# Mutations at the interface between an antibody Fv and a DUF3240 protein

The target was a DUF3240 domain-containing protein from Pseudomonadota, possibly represented here by a single domain. Its site was a helical surface formed by two stretches of the chain, where charged and polar side chains mix with aliphatic and aromatic ones.

Target sequence: MADFCLTLICPPTVEEKLLDVLLANAGSEVFTSTPTHSHGSGQQRLSATEQVMGRSRAMQVSVLLTTEELEQLRALLQRDFAGTGVRYWATPLALDGEFA

Starting Fv: VH: DVQLQESGPSLVKPSQTLSLTCSVTGDVDPREMISWIRKFPGNRLEYMGFVQENGSAFYNPSLKSRISITRDTSKNQYYLDLNSVTTEDTATYYCANSGLDYWGQGTLVTVSA VL: DIVLTQSPATLSVTPGNSVSLSCRASQSVSEFLHWYQQKSHESPRLLIKYADQLQSGIPSRFSGSGSGTDFTLSINSVETEDFGMYFCQQDLKLPLTFGGGTKLEIK

Modelled complex:
Amino acid sequence: MADFCLTLICPPTVEEKLLDVLLANAGSEVFTSTPTHSHGSGQQRLSATEQVMGRSRAMQVSVLLTTEELEQLRALLQRDFAGTGVRYWATPLALDGEFA
Amino acid sequence: DVQLQESGPSLVKPSQTLSLTCSVTGDVDPREMISWIRKFPGNRLEYMGFVQENGSAFYNPSLKSRISITRDTSKNQYYLDLNSVTTEDTATYYCANSGLDYWGQGTLVTVSA
Amino acid sequence: DIVLTQSPATLSVTPGNSVSLSCRASQSVSEFLHWYQQKSHESPRLLIKYADQLQSGIPSRFSGSGSGTDFTLSINSVETEDFGMYFCQQDLKLPLTFGGGTKLEIK
């Protein structure tokens, strides 16, 4: 059973690598990805055009994890994604399930 | 830039606990994750585990209940304890940062009666 | 555990010649394969991340290639300071694993 929903916002340039780590380590878990835009903080990583418009293209990824999976995944991501502009947060779950 | 240095005894008797300290200095990131790695005679490297900034740890299943990795955030020190050692645990022990791009100089620990 | 098999175990080379070192993974590690150099009495030194990204301060005669399961470290025109052990390492999955190493020595 999952304890958290981990949500990540990543730049398009690291999307493939992020998904590879998720598939390898949480591939049996439900996760989703959605194109989006980010605004505000992190503008120093934007192209000149994006800095003028105050937004950037991004990918939002959500994955359901146990506490142990969350901590192990955080460690893997810290090693390889530090400095890339990936933002994340984890939301505790009251309940999760599957209608199989 | 960050500097890591291992310290502890160089000789440990079989069945005892091997205890090492990793001291981290320089441009220390409080979110730093510290790993322990050992190199056996014959140049085989083994990843032992890590401890994260919040105290969460991972241990290589090969070491199971023998290993403990902890930290003291106030001292920027990280500790490795390996219980019930045998001569097979003779190795050079390293600590390394999150990216495994900064390593300590290593400390040779010999397990011998 | 993901097993990384390096070959050859020992490689003798005359300075000035080029060499290639092989690392093969037991299952795909995507691009999460890194190369280290370790000279006698020194700590490992990171050369290449993500199969082909040369790290700052590493001579351009070093290069890497591959993805998935087959990876190569190449050294163009080997110099005498290149002697030592070379290890591949994966960090796609825990536990992190290292290859058995290739010893590069002067002929």
């Amino acid at each position: 059973m999952a304890d958290f929903c981990l949500t990540l916002i990543c730049p398009p340039t690291v999307e493939e690598k992020l998904l590879d780590v998720l598939l390898a380590n949480a591939g049996s878990e439900v996760f989703t990805s959605t194109p989006t835009h980010s605004h505000g903080s992190g503008q120093q990583r934007l192209s000149a055009t994006e800095q003028v418009m105050g937004r950037s293209r991004a990918m939002q990824v959500s994955v359901l994890l146990t506490t142990e999976e969350l901590e192990q995944l955080r460690a893997l991501l810290q090693r390889d994604f530090a400095g890339t502009g990936v933002r994340y947060w984890a939301t505790p779950l009251a309940l999760d399930g599957e209608f199989a | 830039d960050v500097q890591l240095q291992e310290s502890g005894p160089s000789l440990v008797k079989p069945s005892q606990t091997l205890s090492l300290t990793c001291s981290v200095t320089g441009d220390v990131d409080p979110r730093e994750m510290i790993s322990w790695i050992r190199k056996f005679p014959g140049n085989r490297l083994e990843y032992m585990g890590f401890v994260q900034e919040n105290g969460s740890a991972f241990y290589n299943p090969s070491l199971k209940s023998r290993i403990s990795i902890t930290r003291d955030t106030s001292k920027n020190q990280y500790y490795l304890d390996l219980n019930s050692v045998t001569t097979e645990d003779t190795a050079t022990y390293y600590c390394a940062n999150s990216g495994l791009d900064y390593w300590g100089q290593g400390t040779l620990v010999t397990v011998s009666a | 555990d993901i097993v990384l098999t390096q070959s050859p175990a020992t490689l003798s080379v005359t300075p000035g010649n080029s060499v290639s070192l092989s690392c093969r993974a037991s299952q795909s590690v995507s691009e999460f394969l890194h190369w280290y150099q370790q000279k006698s009495h020194e700590s490992p030194r990171l050369l290449i991340k993500y199969a082909d990204q040369l790290q700052s301060g590493i001579p351009s005669r070093f290069s890497g290639s591959g993805s998935g399961t087959d990876f190569t470290l190449s050294i163009n025109s080997v110099e005498t300071e290149d002697f030592g052990m070379y290890f591949c390492q994966q960090d796609l999955k825990l536990p992190l694993t290292f290859g058995g190493g290739t010893k590069l020595e002067i002929k």

Residues are numbered sequentially along each chain, not by an antibody numbering scheme. Nothing was measured in the laboratory: both the structures and the effect of each mutation were computed. Each trial was made from, and compared with, the best design so far, called the reference.

## 1. Light-chain L92N

L92N, in CDR-L3, sharply reduced predicted binding and was discarded. Light-chain Leu92 had rested against target Val21 and Ala24, with its backbone hydrogen-bonded to target Asn25. The variant could not be placed confidently on the target, so its contacts are unknown. Asparagine is similar in size but polar, and probably suited this hydrophobic patch poorly.

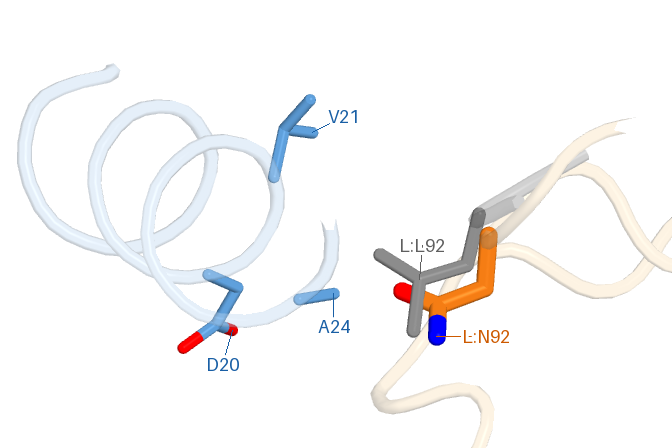
Light-chain L92N overlaid on the reference pose near target Asp20, Val21 and Ala24, with the old side chain gray, the new one orange and target residues blue. These views use one predicted model apiece and draw its polar contacts as dashes; the text goes by what most predictions agree on, which may be fewer bonds.

## 2. Light-chain S30F + L92Y

S30F + L92Y scored far below the reference and was dropped. Light-chain Ser30, in CDR-L1, had formed a hydrogen bond with target Asp20, close to the patch covered by light-chain Leu92. No reliable pose emerged. Two aromatic rings may have crowded this helix, but neither mutation could be blamed individually.

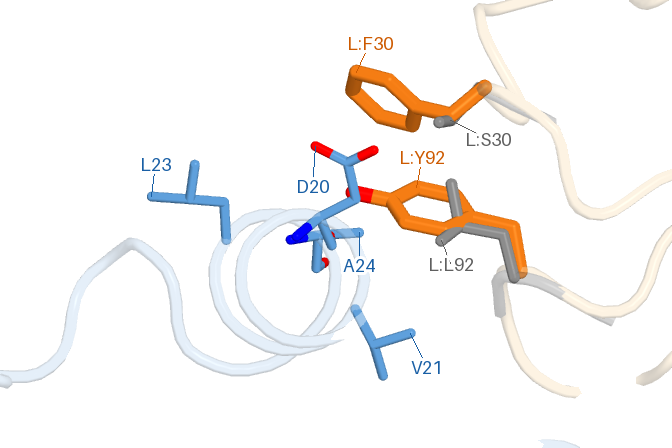
Light-chain S30F + L92Y overlaid on the reference pose beside target Asp20, Val21, Leu23 and Ala24.

## 3. Light-chain D91S + L92I

With D91S + L92I, predicted binding improved, and this variant became the reference. Light-chain Asp91 had touched target Arg79 but lay close to the like charge of target Asp80. Serine replaced that apparent repulsion with a hydrogen bond to Asp80. Light-chain Ile92 preserved the leucine's contacts, while neighbouring Lys93 eased away from target Ala24. The contacts pointed to the serine, although this trial alone could not separate the mutations.

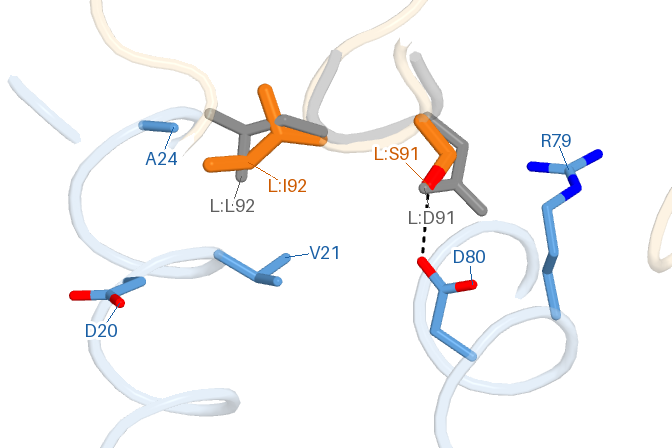
Light-chain D91S + L92I with target Asp20, Val21, Ala24, Arg79 and Asp80.

## 4. Heavy-chain E53R

E53R, in CDR-H2, was predicted to impair binding and was not retained. Heavy-chain Glu53 had formed a salt bridge with target Arg74, whereas the arginine found no stable partner. Heavy-chain Gln52 also lost its hydrogen bonds to target Glu71 and its contact with Ala75, suggesting that the charge reversal had unsettled the adjoining loop.

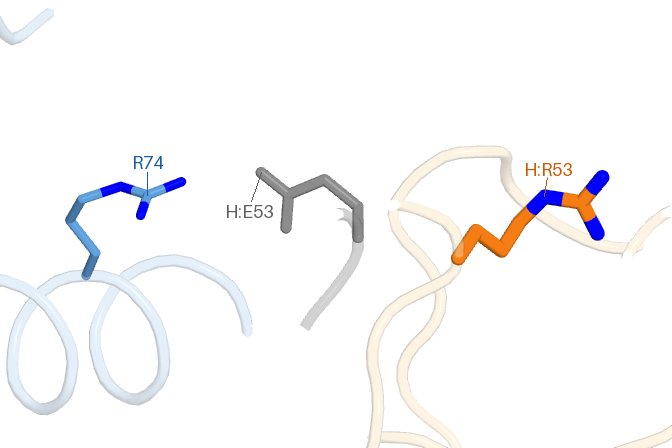
Heavy-chain E53R and target Arg74.

## 5. Light-chain S91A + K93L

S91A + K93L fell far below the reference in predicted binding and was set aside. Without a hydroxyl, light-chain Ala91 could not hydrogen-bond to target Asp80 and merely grazed it and Leu76. Light-chain Leu93, like the lysine before it, only brushed target Ala24 and Asn25. The lost hydrogen bond was a plausible cause, but the lysine's removal may also have mattered.

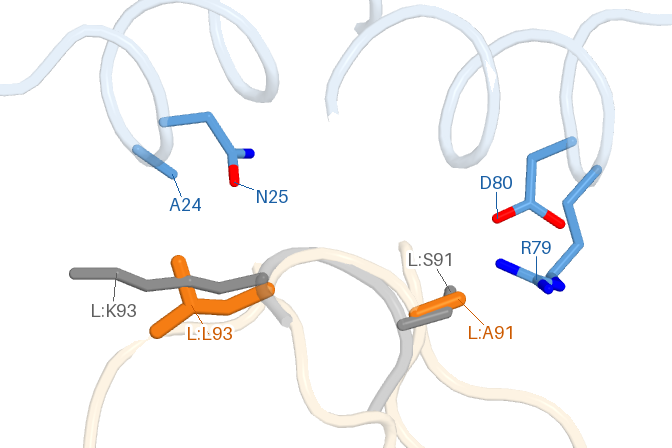
Light-chain S91A + K93L with target Ala24, Asn25, Arg79 and Asp80.

## 6. Light-chain K93E

K93E alone greatly reduced predicted binding, so the lysine stayed. The variant yielded no dependable pose. Light-chain Lys93 had made only glancing contact with target Ala24, Asn25 and Leu76, which did not explain so large an effect. Both variants lacking it fared badly, so its positive charge or its influence on the loop may have been important.

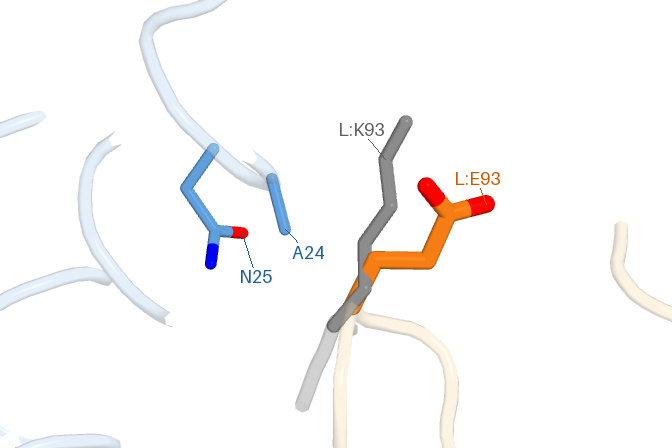
Light-chain K93E overlaid on the reference pose near target Ala24 and Asn25.

## 7. Light-chain Y50F

Y50F, in CDR-L2, scored above the reference and replaced it. Light-chain Tyr50 had touched and hydrogen-bonded to target Asp80. Phenylalanine gave up the bond but lay against both Asp80 and target Lys17, while light-chain Glu31 came near the like-charged target Glu16. The ring's fit apparently mattered more than its hydroxyl, perhaps because light-chain Ser91 already supplied a partner for Asp80.

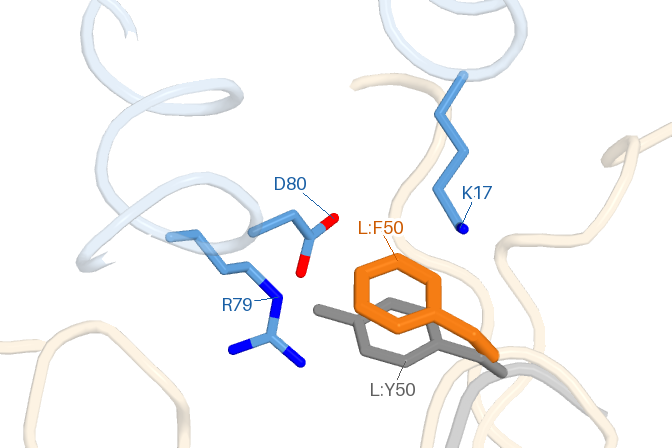
Light-chain Y50F with target Lys17, Arg79 and Asp80.

## 8. Heavy-chain M33Y

Predicted binding improved with M33Y, in CDR-H1, and the mutation was carried forward. Heavy-chain Met33 had contacted target Ala75 and Arg79. The tyrosine lay against Ala75 and Gln78 and hydrogen-bonded to the Ala75 backbone. Elsewhere, hydrogen bonds appeared from heavy-chain Asn54 to target Glu71 and from light-chain Ser91 to target Arg79, and light-chain Glu31 no longer approached target Glu16. The ring may thus have helped seat both chains.

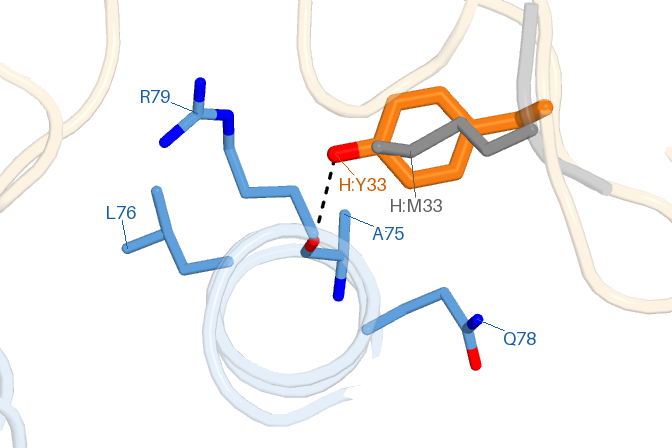
Heavy-chain M33Y with target Ala75, Leu76, Gln78 and Arg79.

## 9. Light-chain S30G

S30G left predicted binding essentially unchanged, and the reference stood. Glycine lost the serine's hydrogen bond to target Asp20 and scarcely reached that residue, although light-chain Ile92 now touched it. The bond seemed dispensable, possibly because water competes well for such polar groups.

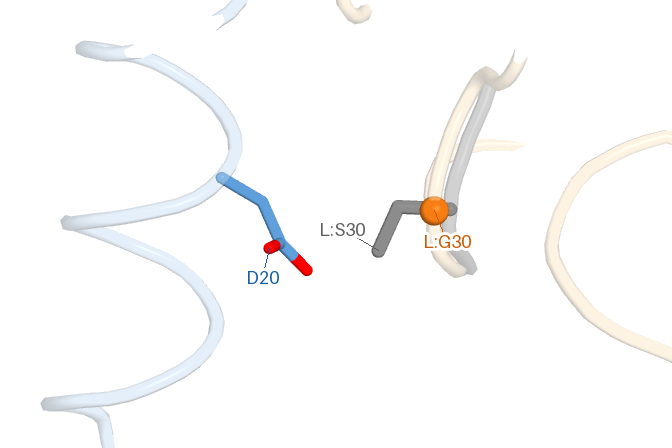
Light-chain S30G and target Asp20.

## 10. Heavy-chain F58Y

F58Y, in CDR-H2, scored level with the reference and was not adopted. Either ring rested on target Gln72, and the added hydroxyl gained no partner on the target. The shared aromatic surface appeared sufficient.

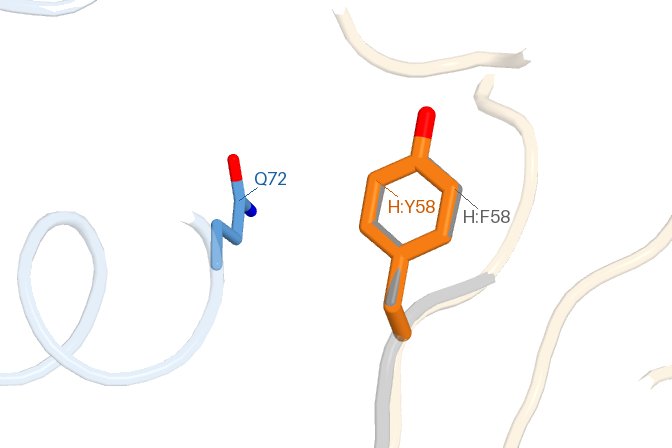
Heavy-chain F58Y and target Gln72.

## 11. Heavy-chain Y33R

Y33R was predicted to impair binding severely and was rejected. The contacts of heavy-chain Tyr33 with target Ala75 and Gln78 gave way to an uncertain pose. Since uncharged methionine and tyrosine had both been accommodated, a likely problem was the positive charge introduced near target Arg74 and Arg79.

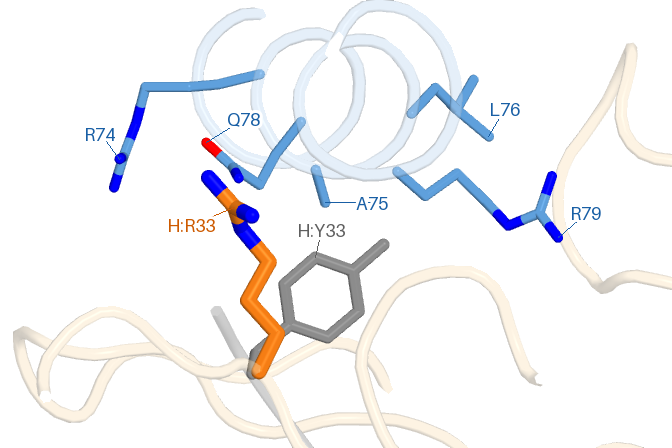
Heavy-chain Y33R overlaid on the reference pose among target Arg74, Ala75, Leu76, Gln78 and Arg79.

## 12. Light-chain F32S

F32S, in CDR-L1, reduced predicted binding, so the phenylalanine was kept. Light-chain Phe32 had spanned both stretches of the site, touching target Lys17 and Val21 on one side and Asp80 and Phe81 on the other. Serine only skimmed Val21, presumably leaving the space between them unfilled.

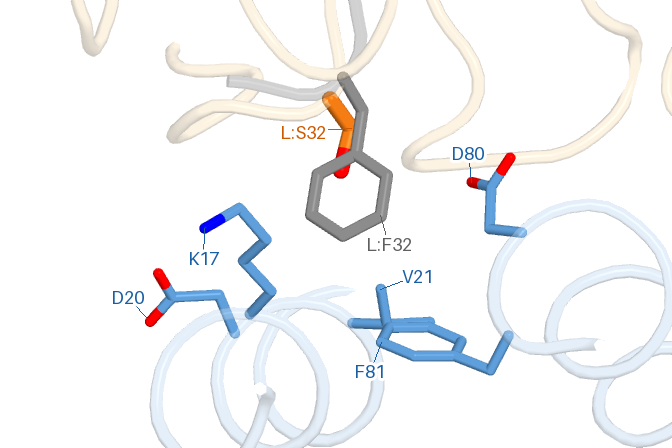
Light-chain F32S with target Lys17, Asp20, Val21, Asp80 and Phe81.

## 13. Heavy-chain Q52K + E53M

Q52K + E53M scored below the reference and went no further. Heavy-chain Lys52 kept the glutamine's contacts with target Ala75 and the Glu71 backbone and formed a salt bridge with Glu71, but approached the positive target Arg74. Heavy-chain Met53 lost the salt bridge to Arg74 and made no lasting contact, while heavy-chain Asn54 and Ser56 released Glu71. The mutations were not separated, but the result agreed with E53R in suggesting that Arg74 favored an acidic partner.

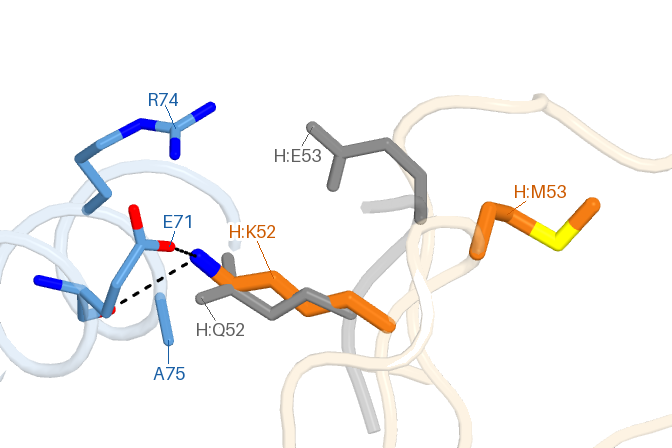
Heavy-chain Q52K + E53M with target Glu71, Arg74 and Ala75.

## 14. Light-chain I92L

I92L, which restored the starting residue, made no appreciable difference to predicted binding, and isoleucine remained. Both side chains covered target Val21 and Ala24, with the same backbone hydrogen bond to target Asn25; light-chain Lys93 also regained contact with Ala24. This equivalence, though seen in a later background, suggested that D91S had provided the gain in trial 3.

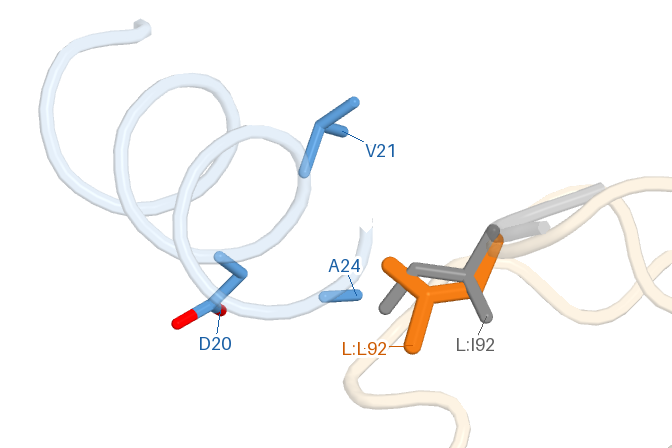
Light-chain I92L with target Asp20, Val21 and Ala24.

## 15. Heavy-chain Y33K

Y33K lowered predicted binding steeply and was abandoned. Lysine could not reproduce the ring that had lain against target Ala75 and Gln78, and no trustworthy pose was obtained. Its resemblance to Y33R supported the inference that a cation was unwelcome beside the target's arginines.

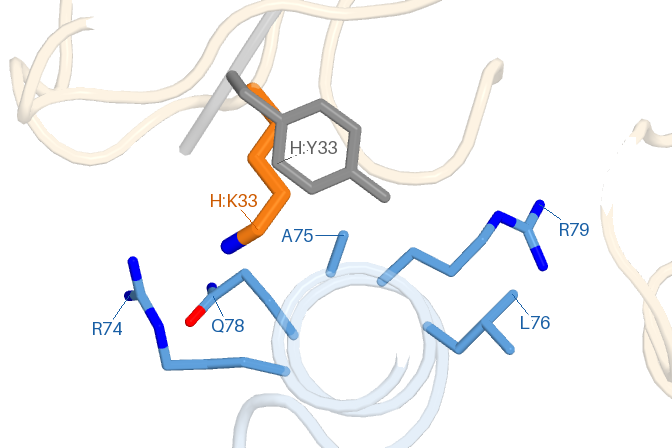
Heavy-chain Y33K overlaid on the reference pose among target Arg74, Ala75, Leu76, Gln78 and Arg79.

## The final design and the preferences of the site

The best design, reached in trial 8, combined heavy-chain M33Y with light-chain Y50F + D91S + L92I. It had a confidently modelled interface and far better predicted binding than the starting Fv.

Final Fv: VH: DVQLQESGPSLVKPSQTLSLTCSVTGDVDPREYISWIRKFPGNRLEYMGFVQENGSAFYNPSLKSRISITRDTSKNQYYLDLNSVTTEDTATYYCANSGLDYWGQGTLVTVSA VL: DIVLTQSPATLSVTPGNSVSLSCRASQSVSEFLHWYQQKSHESPRLLIKFADQLQSGIPSRFSGSGSGTDFTLSINSVETEDFGMYFCQQSIKLPLTFGGGTKLEIK

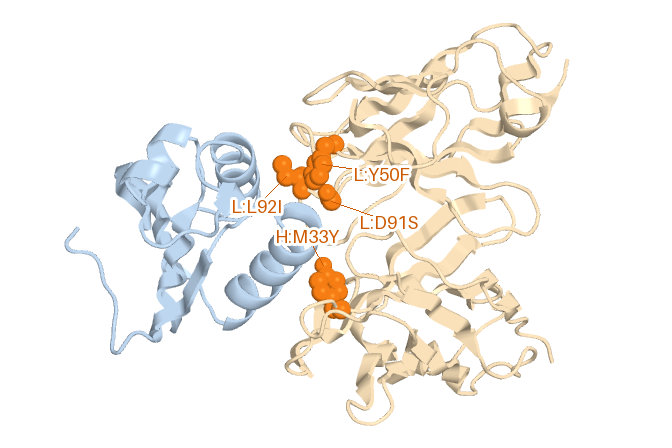
The final complex, with the target pale blue, the binder pale orange and side chains that differ from the start shown as orange spheres.

On the heavy chain, the predictions favored tyrosine at position 33 against target Ala75 and Gln78, and Glu53 opposite target Arg74, with neutral Gln52 and Asn54 hydrogen-bonding to target Glu71. Either phenylalanine or tyrosine served at position 58. Heavy-chain Phe50 on target Ala75, the CDR-H3 backbone bonds to target Arg79, and light-chain Leu94 on target Gln72 and Leu76 also formed part of the interface but were not varied.

On the light chain, the predictions favored phenylalanine at positions 32 and 50, around target Lys17 and Asp80; a small hydroxyl-bearing residue at 91, facing target Arg79 and Asp80; and leucine or isoleucine at 92, over target Val21 and Ala24. Position 30 accepted serine or glycine, while Lys93 was best left in place.

The predictions argued against positive charge at heavy-chain 33 or 53, and against shrinking light-chain Phe32. They also disfavored an acid at light-chain 91 or 93, asparagine at 92, and bulky rings at 30 and 92 together.